# Substitutions in an antibody Fv against a DUF736 family protein

The target is a bacterial protein of the DUF736 family, and the site is a group of strands with their adjoining loops. All structures and binding effects described here come from computation, and none has been measured in a laboratory.

Target sequence: MTTENQPATKRPTHRVSFSRIVGKKEDGSDKLGAAREIGAVWARNGDKKGGVIKFDHIPVELTRHEGVLFLLPVE

Starting Fv: VH: EVQLQQSGPELEKPGASVKISCMASGYTFTDNYMNWVKQSNGKSLEWIGNIYPEYGVIRYNQKFKDKATLTVDKSSSTAYMQLKSLTSEDSAVYYCARSAGIVSKKNNKDYWGQGTSVTVSS VL: DIVMTQSPATLSVTPGDRVSLSCRASQSVGYYVHWYQQKSHESPRLLIKYDKKVGIPSRFSGSGSGSDFTLSINSVEPEDVGVYYCQNSYGDTKTFGSGTKLEIK

Co-folded model of the target and the binder:
Amino acid sequence: MTTENQPATKRPTHRVSFSRIVGKKEDGSDKLGAAREIGAVWARNGDKKGGVIKFDHIPVELTRHEGVLFLLPVE
Amino acid sequence: EVQLQQSGPELEKPGASVKISCMASGYTFTDNYMNWVKQSNGKSLEWIGNIYPEYGVIRYNQKFKDKATLTVDKSSSTAYMQLKSLTSEDSAVYYCARSAGIVSKKNNKDYWGQGTSVTVSS
Amino acid sequence: DIVMTQSPATLSVTPGDRVSLSCRASQSVGYYVHWYQQKSHESPRLLIKYDKKVGIPSRFSGSGSGSDFTLSINSVEPEDVGVYYCQNSYGDTKTFGSGTKLEIK
């Protein structure tokens, strides 16, 4: 699949990682399943604040509050 | 002072597995990627993958996805890499490395472990 | 994967010489190239992250963008002996060049 909405010479600022909520730990906090990358974040042009998120895939669990997104800085 | 201390040399037979440790100190282990690099014949460098310890998010070089398994123990600030089904091609020095942060800030250096030699006898 | 091609493989020089080490990527990587130095019996050390020096002597400089990159040393000193690697930091897989060995005649 070819995407044309990103310059070939730019790199994302973050990776979007998704983990399902698969239960509870003994202390009552959410237990998370294996993480998977589902998209990335790019800086906006110029000095504009915020970022542009592009998803490769949107898990249905997000619509049901059954997962967590992480924005992990790229190296 | 940031330090990455790797476990000692390994001598193994073909088909065995080995688990290399990398104990980190002097920085916030959970907020920094830990990378693993293979060096063959004292020269060729190959990136194996990295792990973000806080969430256990891993990226592998596709070449190594069926060879290496990256894990961490957050309570001991230790990263691990397990190599399975060893062959003579796995004989190399393996490094753990924390990447440099923002270059214009005081945390602008990378840090590498001392390397762990793995030798697979035929 | 993005292949990083370094040349020359070995560079023998006299102290004080100005040298240039070449690194070419198999496709455009923007400016996302790192340079590392590895001295004998040591771990690699980051010299340049993209276009930024990382606490290194002023005689070192990096240049290039797209697919062609150069590490320059404007007056080589004996302590600069070692192998220099470029690394693609653009793609999903980080890839290293094969290295240029710098040695003193």
């Amino acid at each position: 699949m070819t995407t044309e909405n990103q310059p070939a010479t730019k790199r994302p600022t973050h990776r979007v990682s998704f983990s399902r909520i698969v239960g509870k730990k003994e202390d009552g906090s959410d237990k998370l399943g294996a993480a998977r990358e589902i998209g990335a974040v790019w800086a906006r042009n110029g000095d504009k604040k915020g970022g542009v998120i592009k998803f490769d895939h949107i898990p249905v669990e997000l619509t049901r509050h059954e997962g967590v997104l992480f924005l992990l800085p790229v190296e | 002072e940031v330090q990455l201390q790797q476990s000692g040399p390994e001598l193994e037979k073909p088909g065995a597995s080995v688990k290399i440790s990398c104990m980190a100190s002097g920085y916030t282990f959970t907020d920094n990627y830990m990378n693993w690099v293979k060096q063959s014949n004292g020269k060729s460098l190959e990136w194996i993958g990295n792990i973000y310890p806080e969430y256990g998010v891993i990226r592998y070089n596709q070449k190594f996805k069926d060879k290496a398994t990256l894990t961490v123990d957050k309570s001991s600030s230790t990263a691990y890499m397990q190599l399975k089904s060893l062959t003579s091609e796995d004989s190399a020095v393996y490094y753990c490395a924390r990447s440099a942060g923002i270059v214009s800030k005081k945390n602008n250096k990378d840090y590498w472990g001392q390397g762990t030699s793995v030798t697979v006898s035929s | 994967d993005i292949v990083m091609t370094q040349s020359p493989a070995t560079l023998s020089v006299t102290p004080g010489d100005r040298v240039s080490l070449s690194c070419r990527a198999s496709q455009s990587v923007g400016y996302y190239v790192h340079w590392y130095q590895q001295k004998s019996h040591e771990s690699p050390r980051l010299l340049i992250k993209y276009d930024k020096k990382v606490g290194i002597p002023s005689r070192f400089s990096g240049s290039g963008s797209g697919s062609d990159f150069t590490l320059s040393i404007n007056s080589v000193e004996p302590e600069d002996v070692g192998v220099y690697y470029c690394q693609n930091s653009y793609g999903d897989t980080k890839t290293f060049g094969s290295g240029t060995k710098l040695e003193i005649k």

Numbering runs sequentially along each chain and follows no antibody scheme. The target offers a hydrophobic patch at F70, L72 and P73, along with charged R11, R15, E37 and terminal E75. Initially, the heavy chain covers the patch, the light chain meets target R11, and both reach target R15 and E75. Each mutant is compared with the parent, the best design so far.

## Mutant 1

Heavy-chain R59Y with light-chain Y32V is predicted to bind worse. In the parent, heavy-chain R59 forms a salt bridge with target E37 while lying against like-charged R15, and light-chain Y32 rests on target R11. The mutant has no reliable pose, so the fate of these contacts is unknown.

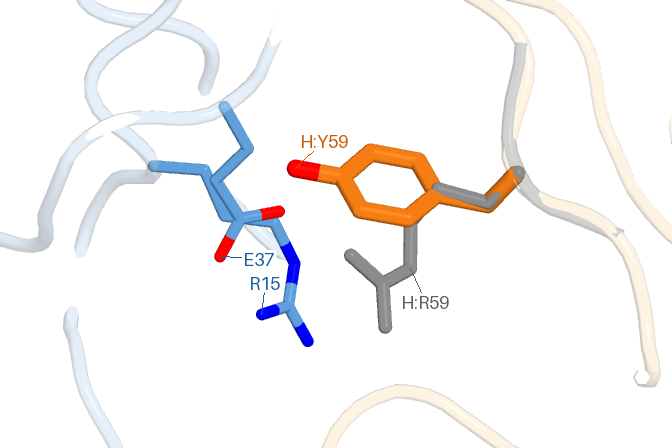
Heavy-chain R59Y overlaid on the parent pose near target R15 and E37, with the old side chain gray, the new one orange and target residues blue. Here and below, any dashes link polar atoms that lie close in one sampled model; the discussion ignores those that don't recur across predictions.

## Mutant 2

Predicted affinity decreases with heavy-chain Y52D/S99P and light-chain G30A/S89L. The binding geometry is uncertain. Aspartate may suit target L72 less than tyrosine does, and proline lacks the hydroxyl that heavy-chain S99 offers target E75, but neither effect is isolated.

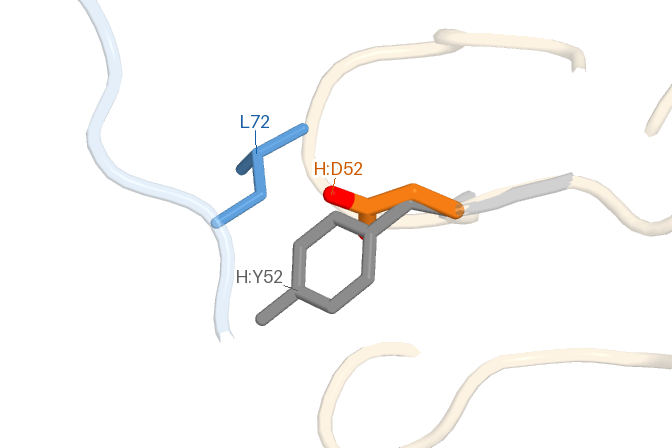
Heavy-chain Y52D overlaid on the parent pose beside target L72.

## Mutant 3

Heavy-chain V57T with light-chain S28R/G30I/Y32F lowers predicted affinity. Threonine adds polarity where valine touches target A35 and L72, while phenylalanine removes a hydroxyl near target R11. Without a dependable pose, the cause stays open.

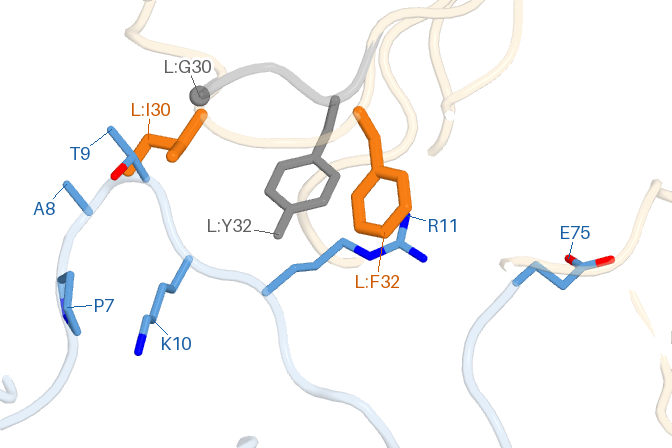
Light-chain G30I/Y32F overlaid on the parent pose near target P7 through R11 and E75.

## Mutant 4

Heavy-chain G101L with light-chain S89T is predicted to bind better and becomes the parent. Where glycine has no stable contact, leucine in CDR-H3 lies against target P73 and E75. Neighboring heavy-chain I102 gains packing with target V74 and E75, plus a backbone hydrogen bond to V74. These gains plausibly outweigh the lost hydrogen bond between the backbone of light-chain residue 89 and target R11.

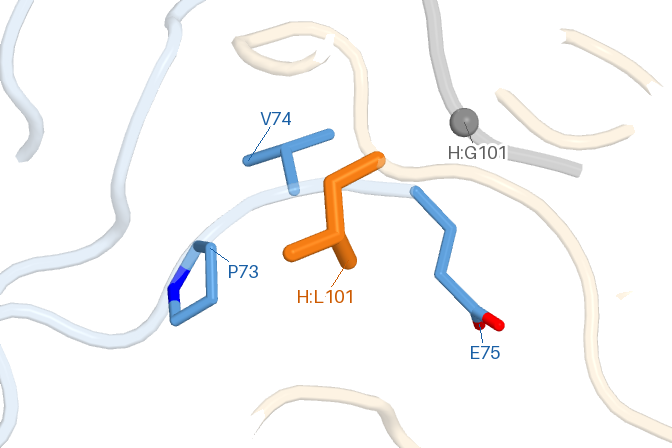
Heavy-chain G101L near target P73, V74 and E75, with the earlier binder overlaid on the new pose.

## Mutant 5

With heavy-chain Y33I/Y52M/I102R and light-chain Y50Q, predicted affinity decreases sharply. The three replaced tyrosines collectively contact target R11, P73 and E75, and the new arginine could repel target R11. These are only possible causes, since the mutant cannot be placed confidently.

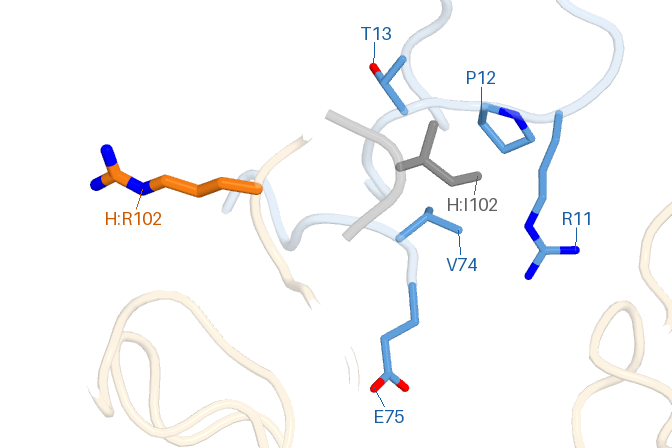
Heavy-chain I102R overlaid on the parent pose near target R11, V74 and E75.

## Mutant 6

Heavy-chain L101Y with light-chain T89W is predicted to bind worse. Both rings reach target E75, but heavy-chain N35 loses its hydrogen bond there, and heavy-chain I102 loses its packing and backbone bond with target V74. The added bulk may disturb the fit around the target's terminus.

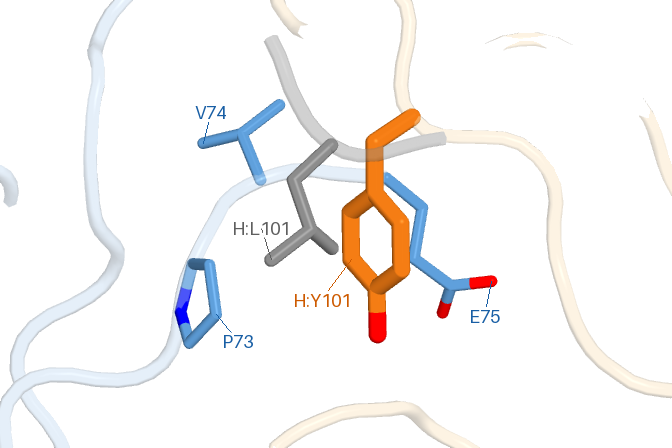
Heavy-chain L101Y beside target P73, V74 and E75.

## Mutant 7

Heavy-chain Y55S alone decreases predicted affinity. This CDR-H2 tyrosine spans target F70 and L72, whereas serine reaches only F70. The small polar side chain probably covers too little of the hydrophobic patch.

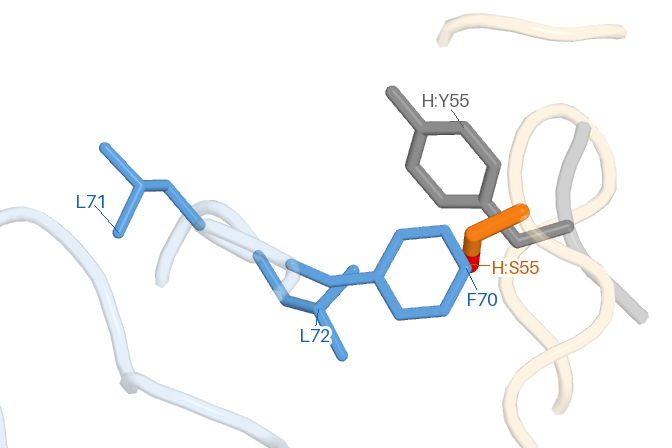
Heavy-chain Y55S beside target F70, L71 and L72.

## Mutant 8

Predicted affinity increases with heavy-chain I102A, which is carried forward. Alanine gives up contact with target R11 and E75 but keeps the packing and backbone bond with V74. Elsewhere, heavy-chain Y33 reaches target L72 and heavy-chain I58 gains a backbone bond with target A35, although other contacts disappear, including that of heavy-chain N35 with target E75. A smaller side chain may let the heavy chain settle more favorably.

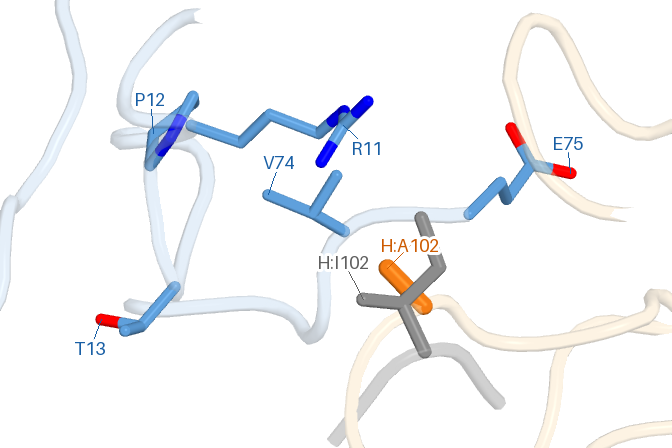
Heavy-chain I102A among target R11, P12, T13, V74 and E75.

## Mutant 9

Heavy-chain Y55F with light-chain Y31R is predicted to bind worse. Phenylalanine still covers target F70 and L72. Light-chain Y31, however, touches target R11 and bonds to the K10 backbone, while its replacement only grazes target T9. The pose shifts, and the backbone bond to target A35 is lost. The light-chain substitution looks the likelier cause but is not tested alone.

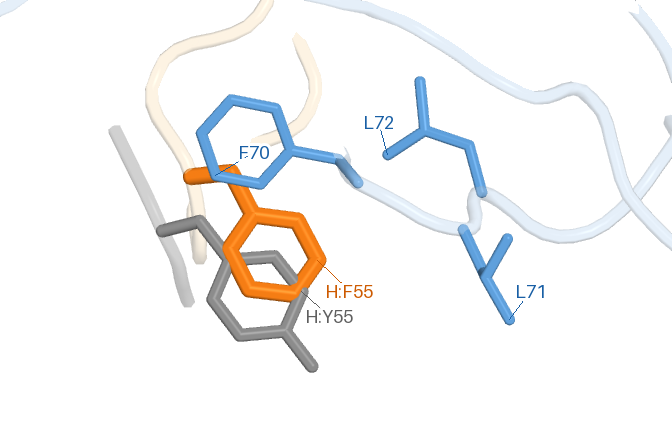
Heavy-chain Y55F beside target F70, L71 and L72.

## Mutant 10

Heavy-chain L101G/A102P brings a large decrease in predicted affinity. Neither position keeps a stable contact with target P73, V74 or E75. Glycine has no side chain to pack and proline has no amide hydrogen to donate, so both may contribute.

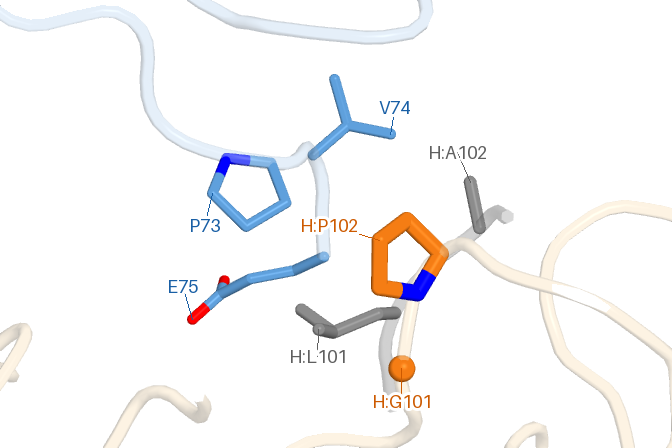
Heavy-chain L101G/A102P near target P73, V74 and E75.

## Mutant 11

Heavy-chain G56D with light-chain G91H is predicted to bind better, and both enter the parent. Aspartate gives a previously unengaged CDR-H2 position a salt bridge with target K25. Histidine in CDR-L3 exchanges a backbone bond to target R15 for a hydrogen bond to E37, and heavy-chain N35 bonds to target E75 again. Either substitution could account for the gain.

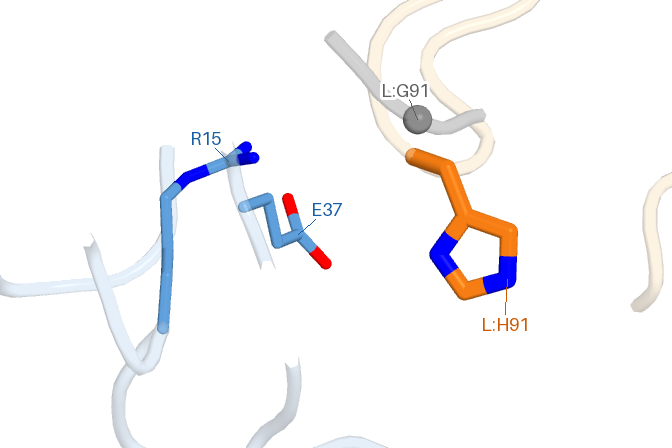
Light-chain G91H near target R15 and E37.

## Mutant 12

Heavy-chain Y52F/Y55H/V57T/S99G is predicted to bind much worse. Phenylalanine preserves its packing, but histidine loses target L72, threonine loses target F70, and glycine gives up the hydrogen bond to target E75. The bond from light-chain H91 to target E37 also goes. Several losses probably add up.

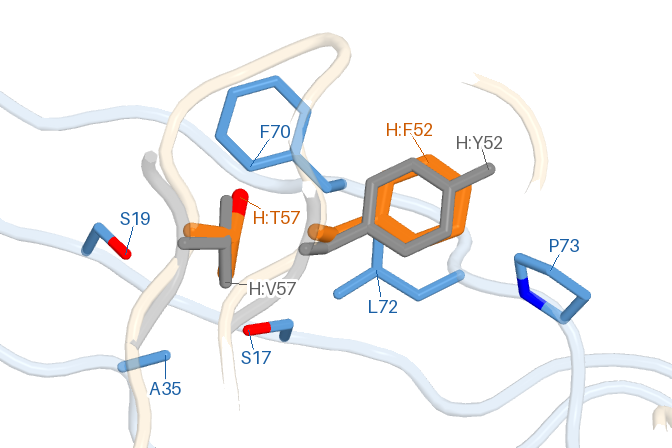
Heavy-chain Y52F/V57T near target A35, F70, L72 and P73.

## Mutant 13

Heavy-chain R59Y with light-chain G30K/T89S/H91G increases predicted affinity and becomes the parent. Before the change, heavy-chain R59 touches only target A35. Tyrosine lies across target R15, A35, R36 and E37, hydrogen bonding to S17 and the R36 and E37 backbone. A neutral ring plausibly suits this arginine-flanked surface better than another positive charge.

The new light-chain residues make little or no contact, and the bonds from light-chain H91 to target E37 and heavy-chain N35 to target E75 vanish. Tyrosine is thus the likely contributor, though it is not isolated. Its different showing in mutant 1 may reflect the earlier parent or the accompanying light-chain Y32V.

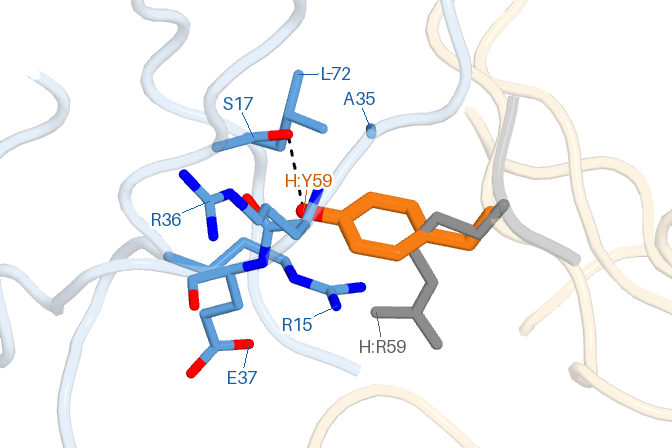
Heavy-chain R59Y among target R15, S17, A35, R36 and E37.

## Mutant 14

Predicted affinity falls steeply with heavy-chain D56M/Y59F/A100R/A102W. No trustworthy pose emerges. Possible causes include removing the charge paired with target K25, deleting the hydroxyl near target S17, and crowding target V74.

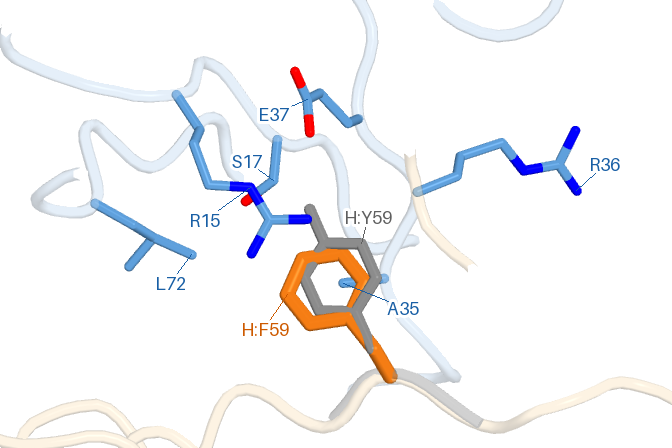
Heavy-chain Y59F near target R15, S17, A35, R36 and E37.

## Mutant 15

Heavy-chain I58V/A100G leaves predicted affinity essentially unchanged, and the parent stays. Valine keeps the bond to target A35, as suits a contact made through the backbone. Heavy-chain residue 100 only brushes target E75 in either form, and heavy-chain L101 loses its contact there at no evident net cost.

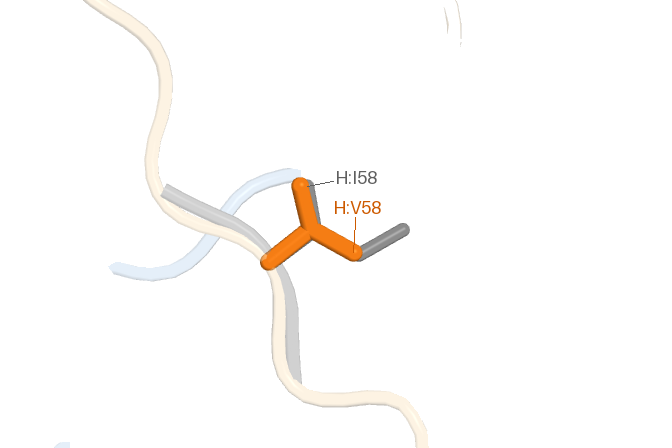
Heavy-chain I58V, with no target residue close enough to be drawn.

## Mutant 16

Heavy-chain N50Y is predicted to bind worse. Neither side chain makes much direct contact, but heavy-chain Y59 loses its packing with target R15 and its bonds to target S17 and the R36 backbone. The new ring appears to disturb that network, and the restored bond from heavy-chain N35 to target E75 does not compensate.

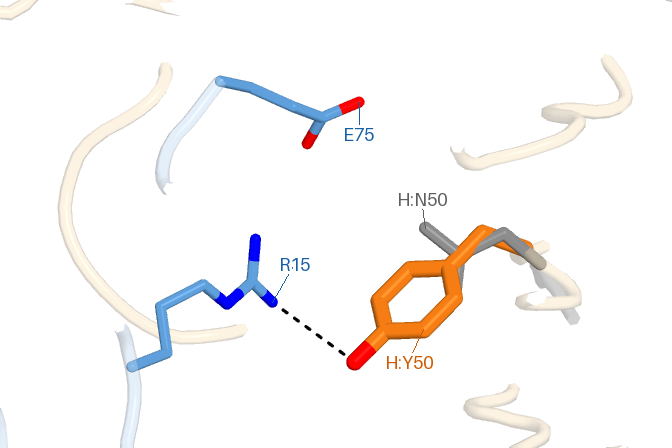
Heavy-chain N50Y near target R15 and E75.

## Final design and what the predictions favor

Mutant 13 is the best overall, carrying heavy-chain G56D/R59Y/G101L/I102A and light-chain G30K. It is predicted to bind far better than the start, with moderate confidence in the modelled interface.

Final Fv: VH: EVQLQQSGPELEKPGASVKISCMASGYTFTDNYMNWVKQSNGKSLEWIGNIYPEYDVIYYNQKFKDKATLTVDKSSSTAYMQLKSLTSEDSAVYYCARSALAVSKKNNKDYWGQGTSVTVSS VL: DIVMTQSPATLSVTPGDRVSLSCRASQSVKYYVHWYQQKSHESPRLLIKYDKKVGIPSRFSGSGSGSDFTLSINSVEPEDVGVYYCQNSYGDTKTFGSGTKLEIK

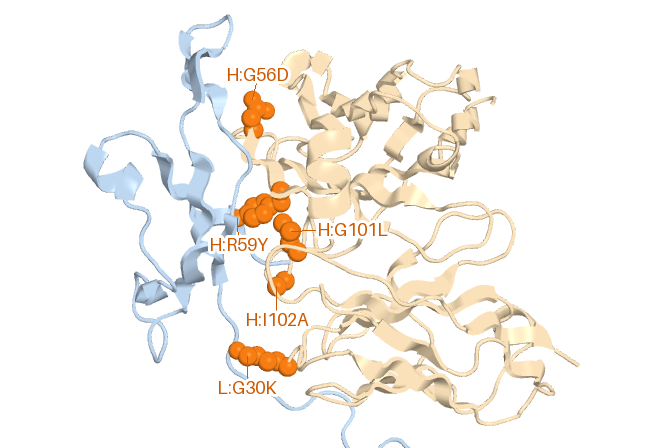
The final complex, with the target pale blue, the binder pale orange and side chains that differ from the start as orange spheres.

The predictions favor aromatic and hydrophobic cover over target F70, L72 and P73, supplied by heavy-chain Y33, Y52, Y55 and V57. At the target's terminus, they favor leucine at heavy-chain 101 followed by a small alanine whose backbone pairs with target V74. Heavy-chain S99 and light-chain Y50 and K94 provide polar partners for target E75.

Around this core, the favored design has a hydrogen-bonding tyrosine at heavy-chain 59 and acids facing basic residues: heavy-chain D56 at target K25, light-chain D51 at target R11, and light-chain D92 at target R15.

Single substitutions argue against serine at heavy-chain 55 and tyrosine at heavy-chain 50. Combined mutants also caution, less decisively, against threonine at heavy-chain 57, large rings or proline at heavy-chain 101 and 102, and replacing the light-chain tyrosines near target R11.